Designing a nanobody against a putative addiction module antidote protein

Our target is a putative addiction module antidote protein from Pseudomonadota, and the sequence we use may be just one domain of it. The site is a mostly helical surface where aromatic side chains sit beside acidic ones.

Here is the target: MKTCAKHDDWLMCQLADVEFAAEYLNAASEDEDPASYLAALRKVVEARGGMAFVAEKTNLSRETLYRTLSSRGNPTIRTLNAVLKATGLRFGVSANAS

And here is the starting nanobody: QVQLVESGGGLVQAGGSLRLSCAASGILLRNVVAAWYRQDPGKQRALVARILRSGILKYDDSVKGRFTISRDNAKNTVHLQMNSLKPEDTAVYYCNAFDRSKLEVYWGQGTQVTVSS

Numbering runs sequentially along each chain, without an antibody scheme. Every structure and binding outcome here comes from computation, and none has been measured.

At the start, the nanobody's CDR3 loop lies against the target's Trp10, Leu11, Phe20 and Tyr24, while CDR2 faces the target's Asp17, Glu19, Glu23 and Glu30. Each round mutates the best design so far and is compared with it. Mutated residues always belong to the nanobody, and the residues they touch belong to the target.

Round 1. We begin with R53D/S54T/F98I. In CDR2, Arg53 forms salt bridges with target Glu23 and Glu30, and Ser54 grazes Glu23. In CDR3, Phe98 rests against Trp10, Leu11, Phe20 and Tyr24. Predicted affinity is far lower, and no reliable pose emerges. An acid facing acids and the loss of a central ring are both plausible causes.

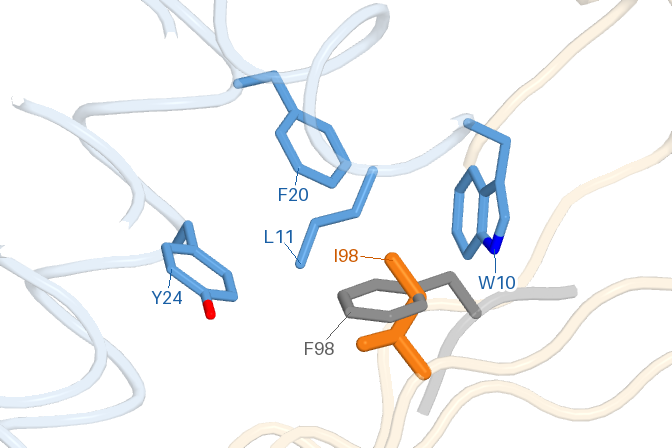
F98I beside target Trp10, Leu11, Phe20 and Tyr24, with the old side chain gray, the new one orange and target residues blue. Dashes in these pictures mark polar contacts in a single prediction; the description keeps to bonds found in a majority of the models.

Round 2. Next is V33T/S54A. Val33, in CDR1, touches target Phe20, and Ser54 only brushes Glu23. Predicted binding is reduced. The pose is too uncertain to read, so we cannot say why such modest changes matter.

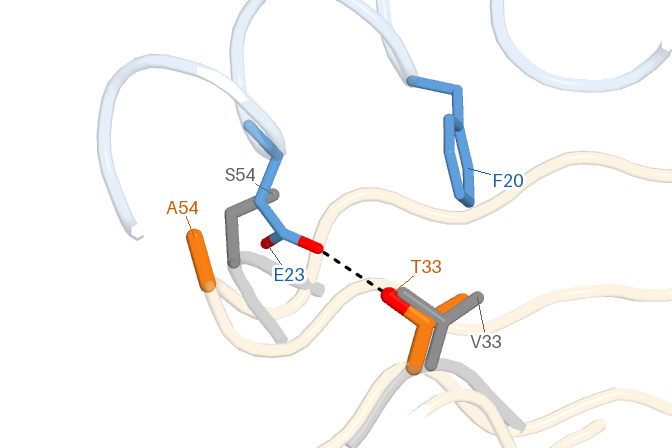
V33T and S54A with target Phe20 and Glu23.

Round 3. Consider R50N/N96F/F98M. Arg50, in CDR2, pairs with target Asp17 and leans on Phe20. In CDR3, Asn96 skims Trp10 and Phe98 sits in the hydrophobic patch. The combination is computed to be very unfavorable, with no dependable pose. Losing a salt bridge, losing the ring or crowding Trp10 could each contribute.

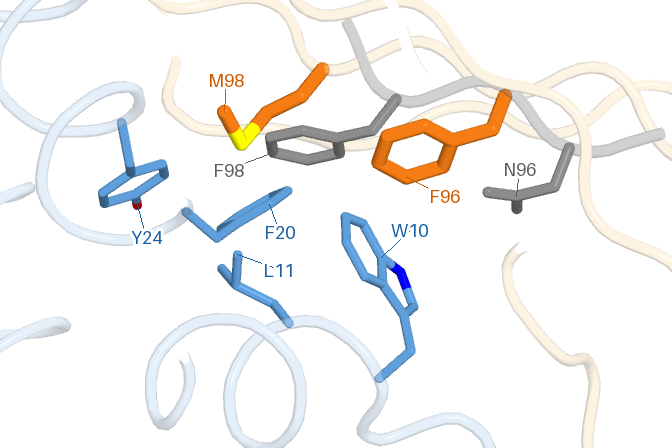
F98M and N96F with target Trp10, Leu11, Phe20 and Tyr24.

Round 4. R53W/R100V replaces two arginines. Arg53 bridges to target Glu23 and Glu30, while Arg100, in CDR3, lies along Tyr24, Ala27 and Ala28 and pairs with Asp31. This is predicted to be harmful. Trp53 keeps only a backbone hydrogen bond to Glu23, and Val100 touches Tyr24 and Ala27. Ser54 gains a hydrogen bond to Glu23, but Phe98 loses Tyr24. Apparently too little replaces the lost salt bridges.

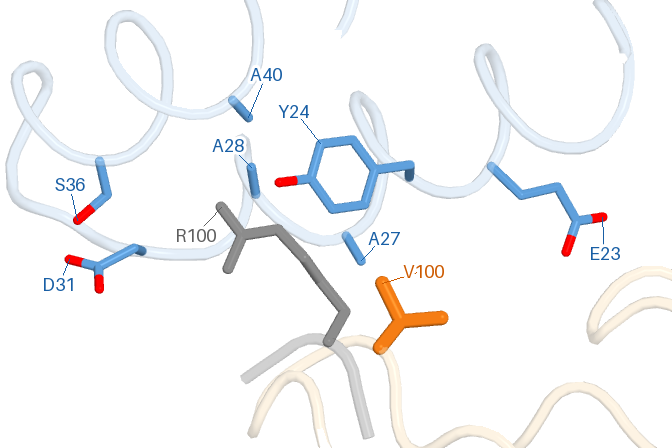
R100V with target residues including Tyr24, Ala27, Ala28 and Asp31.

Round 5. R53A/R100Y replaces the same arginines, with their salt bridges to target Glu23, Glu30 and Asp31. Predicted affinity is much higher, and this becomes the best design so far. Ala53 keeps the backbone bond to Glu23. Tyr100 spreads across Phe20, Glu23, Tyr24 and Ala27 and hydrogen-bonds to Glu23. Ser54 also bonds to Glu23, and the backbone of Leu103 to target His7. Tyrosine probably suits this spot because its ring covers a greasy surface while its hydroxyl meets an acid, though it is not tested alone.

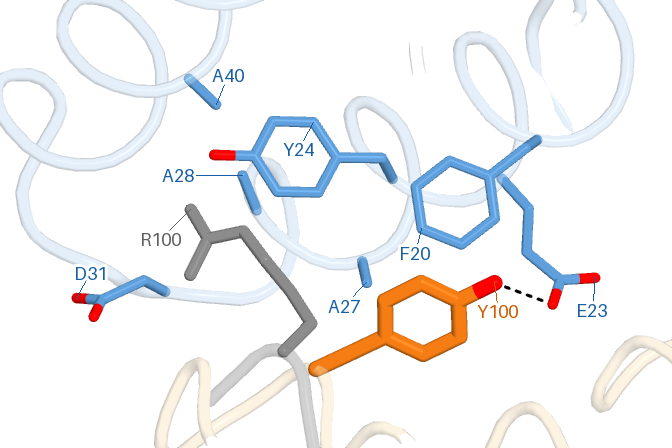
R100Y with target residues including Phe20, Glu23, Tyr24 and Ala27.

Round 6. Now take K58I/E104S. Lys58, in CDR2, forms a salt bridge with target Asp17, and Glu104, in CDR3, hardly reaches His7. Predicted binding is reduced. Ile58 only grazes Asp17, and Ser104 has no lasting contact. The missing charge pair is the likelier explanation.

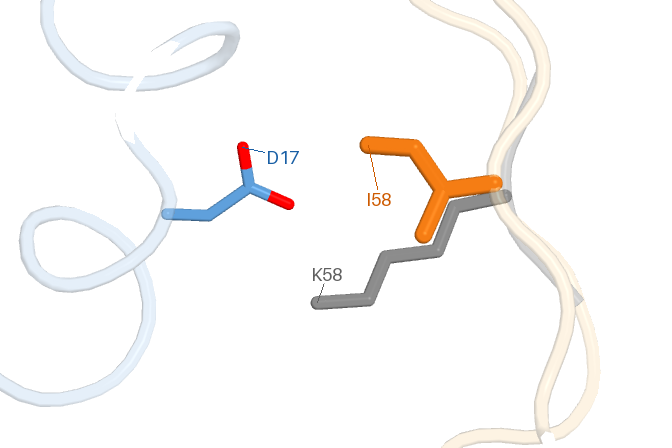
K58I with target Asp17.

Round 7. In I56F/Y100R/V105I, the outgoing residues are CDR2's Ile56, just brushing target Glu19, Tyr100 with its broad contact, and CDR3's Val105, against His7 and Trp10. The set is computed to be unfavorable. Phe56 settles against Glu19, and Ile105 keeps the same partners. Arg100 makes a salt bridge with Glu23 but leaves Phe20 and Tyr24, which suggests that covering those rings matters more than charge at this position.

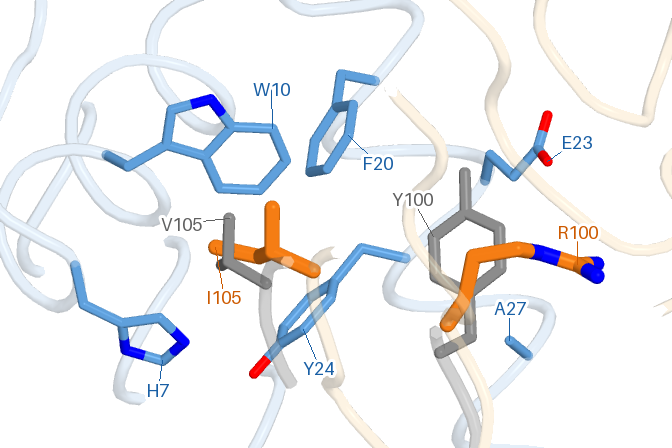
Y100R and V105I with target His7, Trp10, Phe20, Glu23, Tyr24 and Ala27.

Round 8. We turn to L52E/Y100R. Leu52, in CDR2, nestles against target Glu19, Phe20 and Glu23, and Tyr100 shares the last two. These mutations are predicted to be very harmful, and the pose becomes uncertain. Arg100 still allowed a pose in the previous round, so suspicion falls on Glu52, which would put a negative charge between two acids.

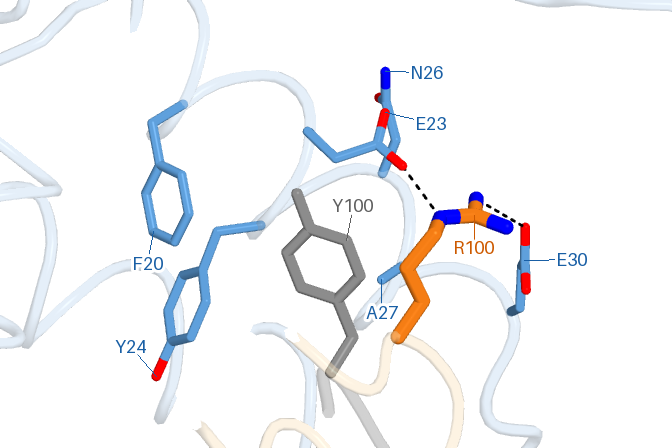
Y100R with target residues including Phe20, Glu23, Tyr24 and Ala27.

Round 9. What about S54K/K58G? Ser54 hydrogen-bonds to target Glu23 through both backbone and side chain, and Lys58 pairs with Asp17. Predicted affinity is lower. Lys54 keeps the backbone bond without gaining a salt bridge, Gly58 makes no steady contact, and Leu103 lets go of His7. As in round 6, giving up the pairing with Asp17 may be the cost.

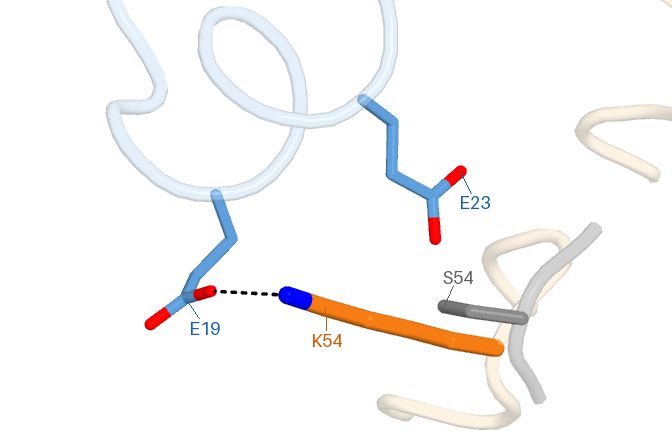
S54K with target Glu19 and Glu23.

Round 10. V33T/S54R changes Val33, on target Phe20, and Ser54, bonded to Glu23. Predicted binding is essentially unchanged, so we keep the round 5 design. Thr33 stays on Phe20 and adds a hydrogen bond to Glu23, while Arg54 bridges to Glu19 and Glu23. The extra contacts bring no clear gain, perhaps because burying polar groups costs about as much as the new bonds return.

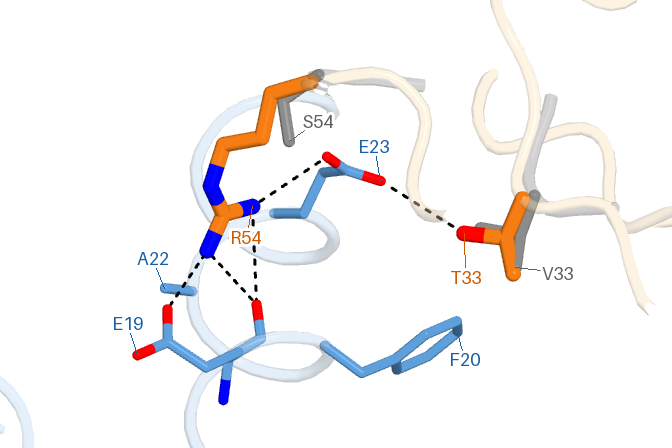
S54R and V33T with target Glu19, Phe20, Ala22 and Glu23.

Round 11. Here we have L28S/L103E. Leu28, in CDR1, has no regular partner, and Leu103, in CDR3, bonds to target His7 through its backbone. The pair is predicted to be helpful, and we carry both mutations forward. The pose shifts, and Glu103 lies against Tyr24, hydrogen-bonds to it and forms a salt bridge with Lys43. Ser28 stays out of contact, so the likely explanation is an acid finding a positive charge on this otherwise acidic site.

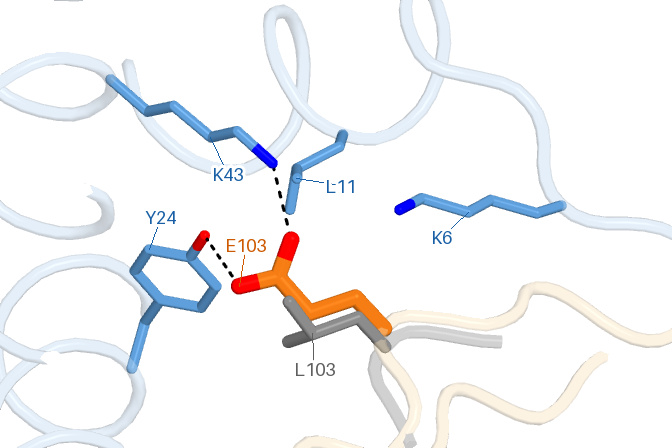
L103E with target Lys6, Leu11, Tyr24 and Lys43.

Round 12. Next comes A53R/D99S/E104A. Ala53 has its backbone bond to target Glu23, while Asp99 and Glu104, in CDR3, hold no steady contacts. Predicted binding is improved, making this the best design so far. The restored Arg53 keeps that bond and pairs with Glu30. Ser99 and Ala104 have no steady partners either, but removing two negative charges near an acidic surface may help too. We cannot divide the credit.

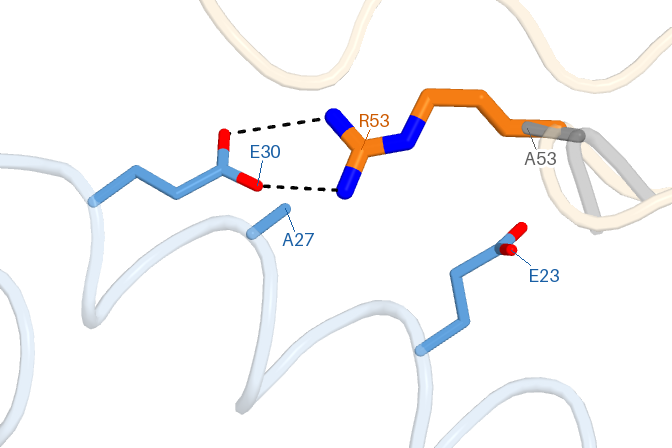
A53R with target Glu23, Ala27 and Glu30.

Round 13. L52F/N96R alters Leu52, tucked against target Glu19, Phe20 and Glu23, and Asn96, at the edge of Trp10. Predicted affinity is far lower, with no trustworthy pose. Both replacements are larger, so crowding is a reasonable guess.

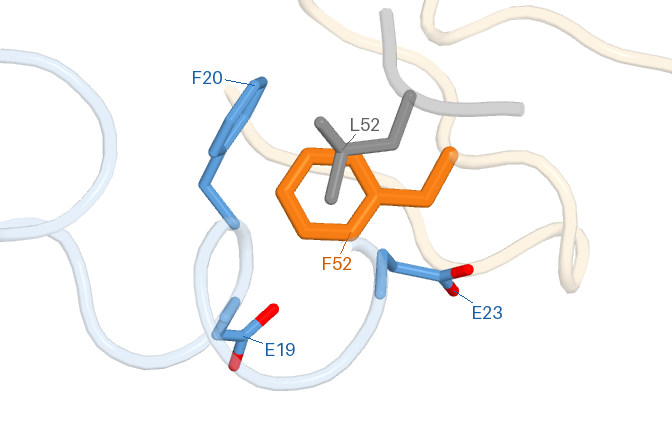
L52F with target Glu19, Phe20 and Glu23.

Round 14. Now consider R50K/K58F/F98D. Arg50 bonds to target Gln14 and joins Lys58 in pairing with Asp17, while Phe98 occupies the hydrophobic patch. The result is computed to be strongly unfavorable, and no pose can be relied on. Aspartate would put a charge among greasy side chains, and Asp17 would lose at least one partner. Either could be enough.

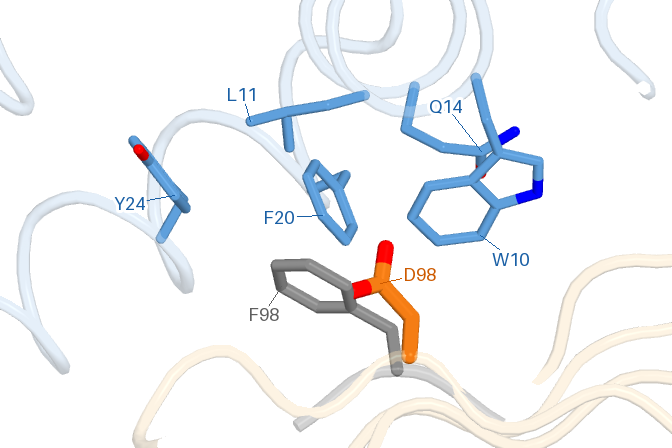
F98D, laid onto the earlier design's pose, with target Trp10, Leu11, Gln14, Phe20 and Tyr24.

Round 15. With Y100I/E103W we change Tyr100, spanning target Phe20, Glu23, Tyr24 and Ala27, and Glu103, which touches Leu11, bonds to Tyr24 and pairs with Lys43. Predicted binding is greatly reduced. Ile100 loses Phe20 and the hydrogen bond to Glu23, and Trp103 merely rests on Tyr24. Arg53 gains a bridge to Glu23, but that seems too little to offset these losses.

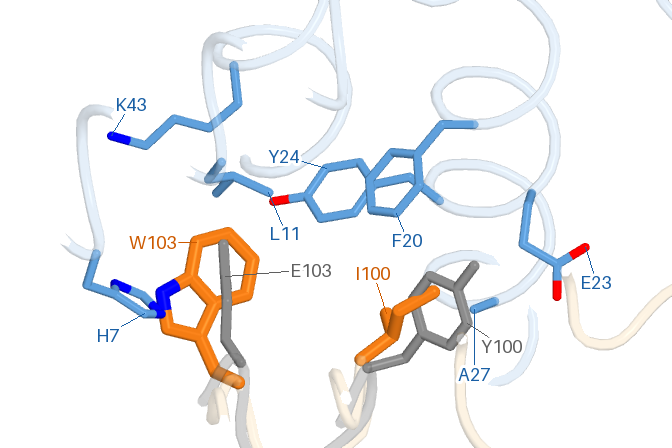
Y100I and E103W with target residues including Phe20, Glu23, Tyr24 and Lys43.

Round 16. V33F/F98Y enlarges two residues that touch target Phe20, with Phe98 also meeting Trp10, Leu11 and Tyr24. This is predicted to be harmful. Phe33 reaches Phe20, Glu23 and Tyr24, but Tyr98 loses Phe20, and Tyr100 loses both Phe20 and Glu23. The new ring at 33 may be displacing its neighbors, although the added hydroxyl at 98 could also interfere.

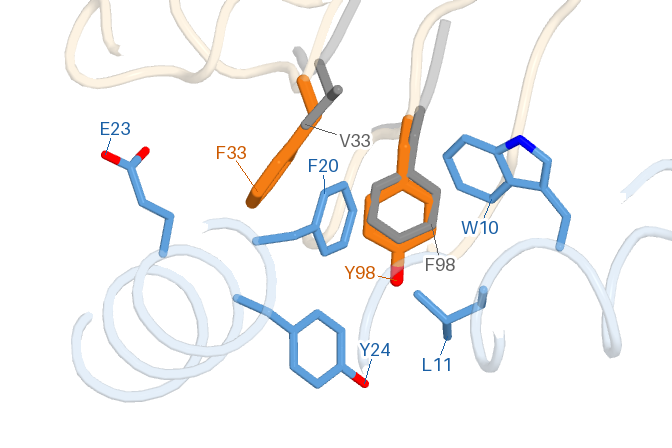
F98Y and V33F with target Trp10, Leu11, Phe20, Glu23 and Tyr24.

Round 17. F98L/Y100I replaces two CDR3 rings that together cover target Trp10, Leu11, Phe20, Glu23, Tyr24 and Ala27. Predicted affinity is much lower. Leu98 no longer reaches Leu11 or Tyr24, and Ile100 misses Phe20. The hydrogen bonds from positions 54 and 100 to Glu23 disappear, as does Glu103's to Tyr24. Being hydrophobic seems insufficient here without the reach of a ring.

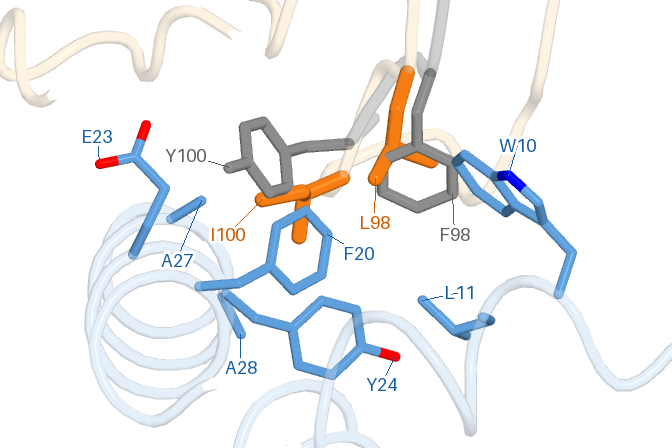
Y100I and F98L with target residues including Trp10, Leu11, Phe20, Glu23 and Tyr24.

The best design overall is the one from round 12. It carries L28S/D99S/R100Y/L103E/E104A, with position 53 back to arginine. Its modelled interface is confident, and its predicted binding is greatly improved over the start.

Here is its sequence: QVQLVESGGGLVQAGGSLRLSCAASGISLRNVVAAWYRQDPGKQRALVARILRSGILKYDDSVKGRFTISRDNAKNTVHLQMNSLKPEDTAVYYCNAFSYSKEAVYWGQGTQVTVSS

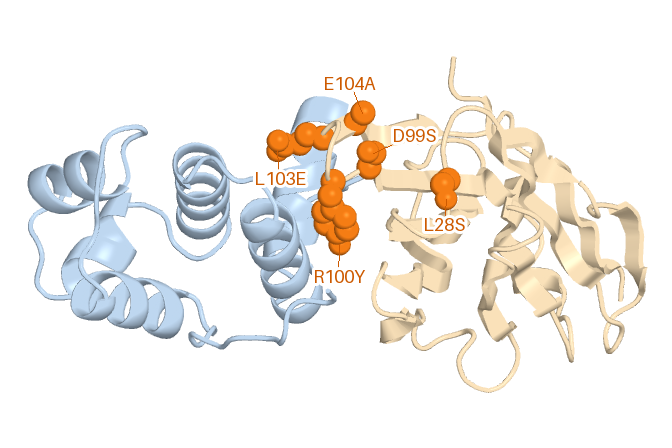
The final complex, with the target pale blue, the nanobody pale orange and side chains that differ from the start as orange spheres.

So what does this target want? Every round changes several residues, so the lessons for single positions are inferences. The predictions favor two aromatic residues in CDR3: phenylalanine at 98, against target Trp10, Leu11, Phe20 and Tyr24, and tyrosine at 100, covering Phe20 and Tyr24 while bonding to Glu23. Beside them, they favor leucine at 52 and a compact residue at 33.

Around that core, they favor matched charges: the nanobody's Arg50 and Lys58 for target Asp17, Arg53 for target Glu30, and Glu103 for target Lys43 and Tyr24. Serine or arginine at 54 can engage target Glu23, and the framework's Tyr37 hydrogen-bonds to target Trp10 and Gln14.

They argue against acids at 52 or 53, extra bulk at 33, 52 or 96, losing the lysine at 58, and trading either CDR3 ring for an aliphatic or charged side chain. Even a new salt bridge does not appear to make up for leaving the target's aromatic patch uncovered.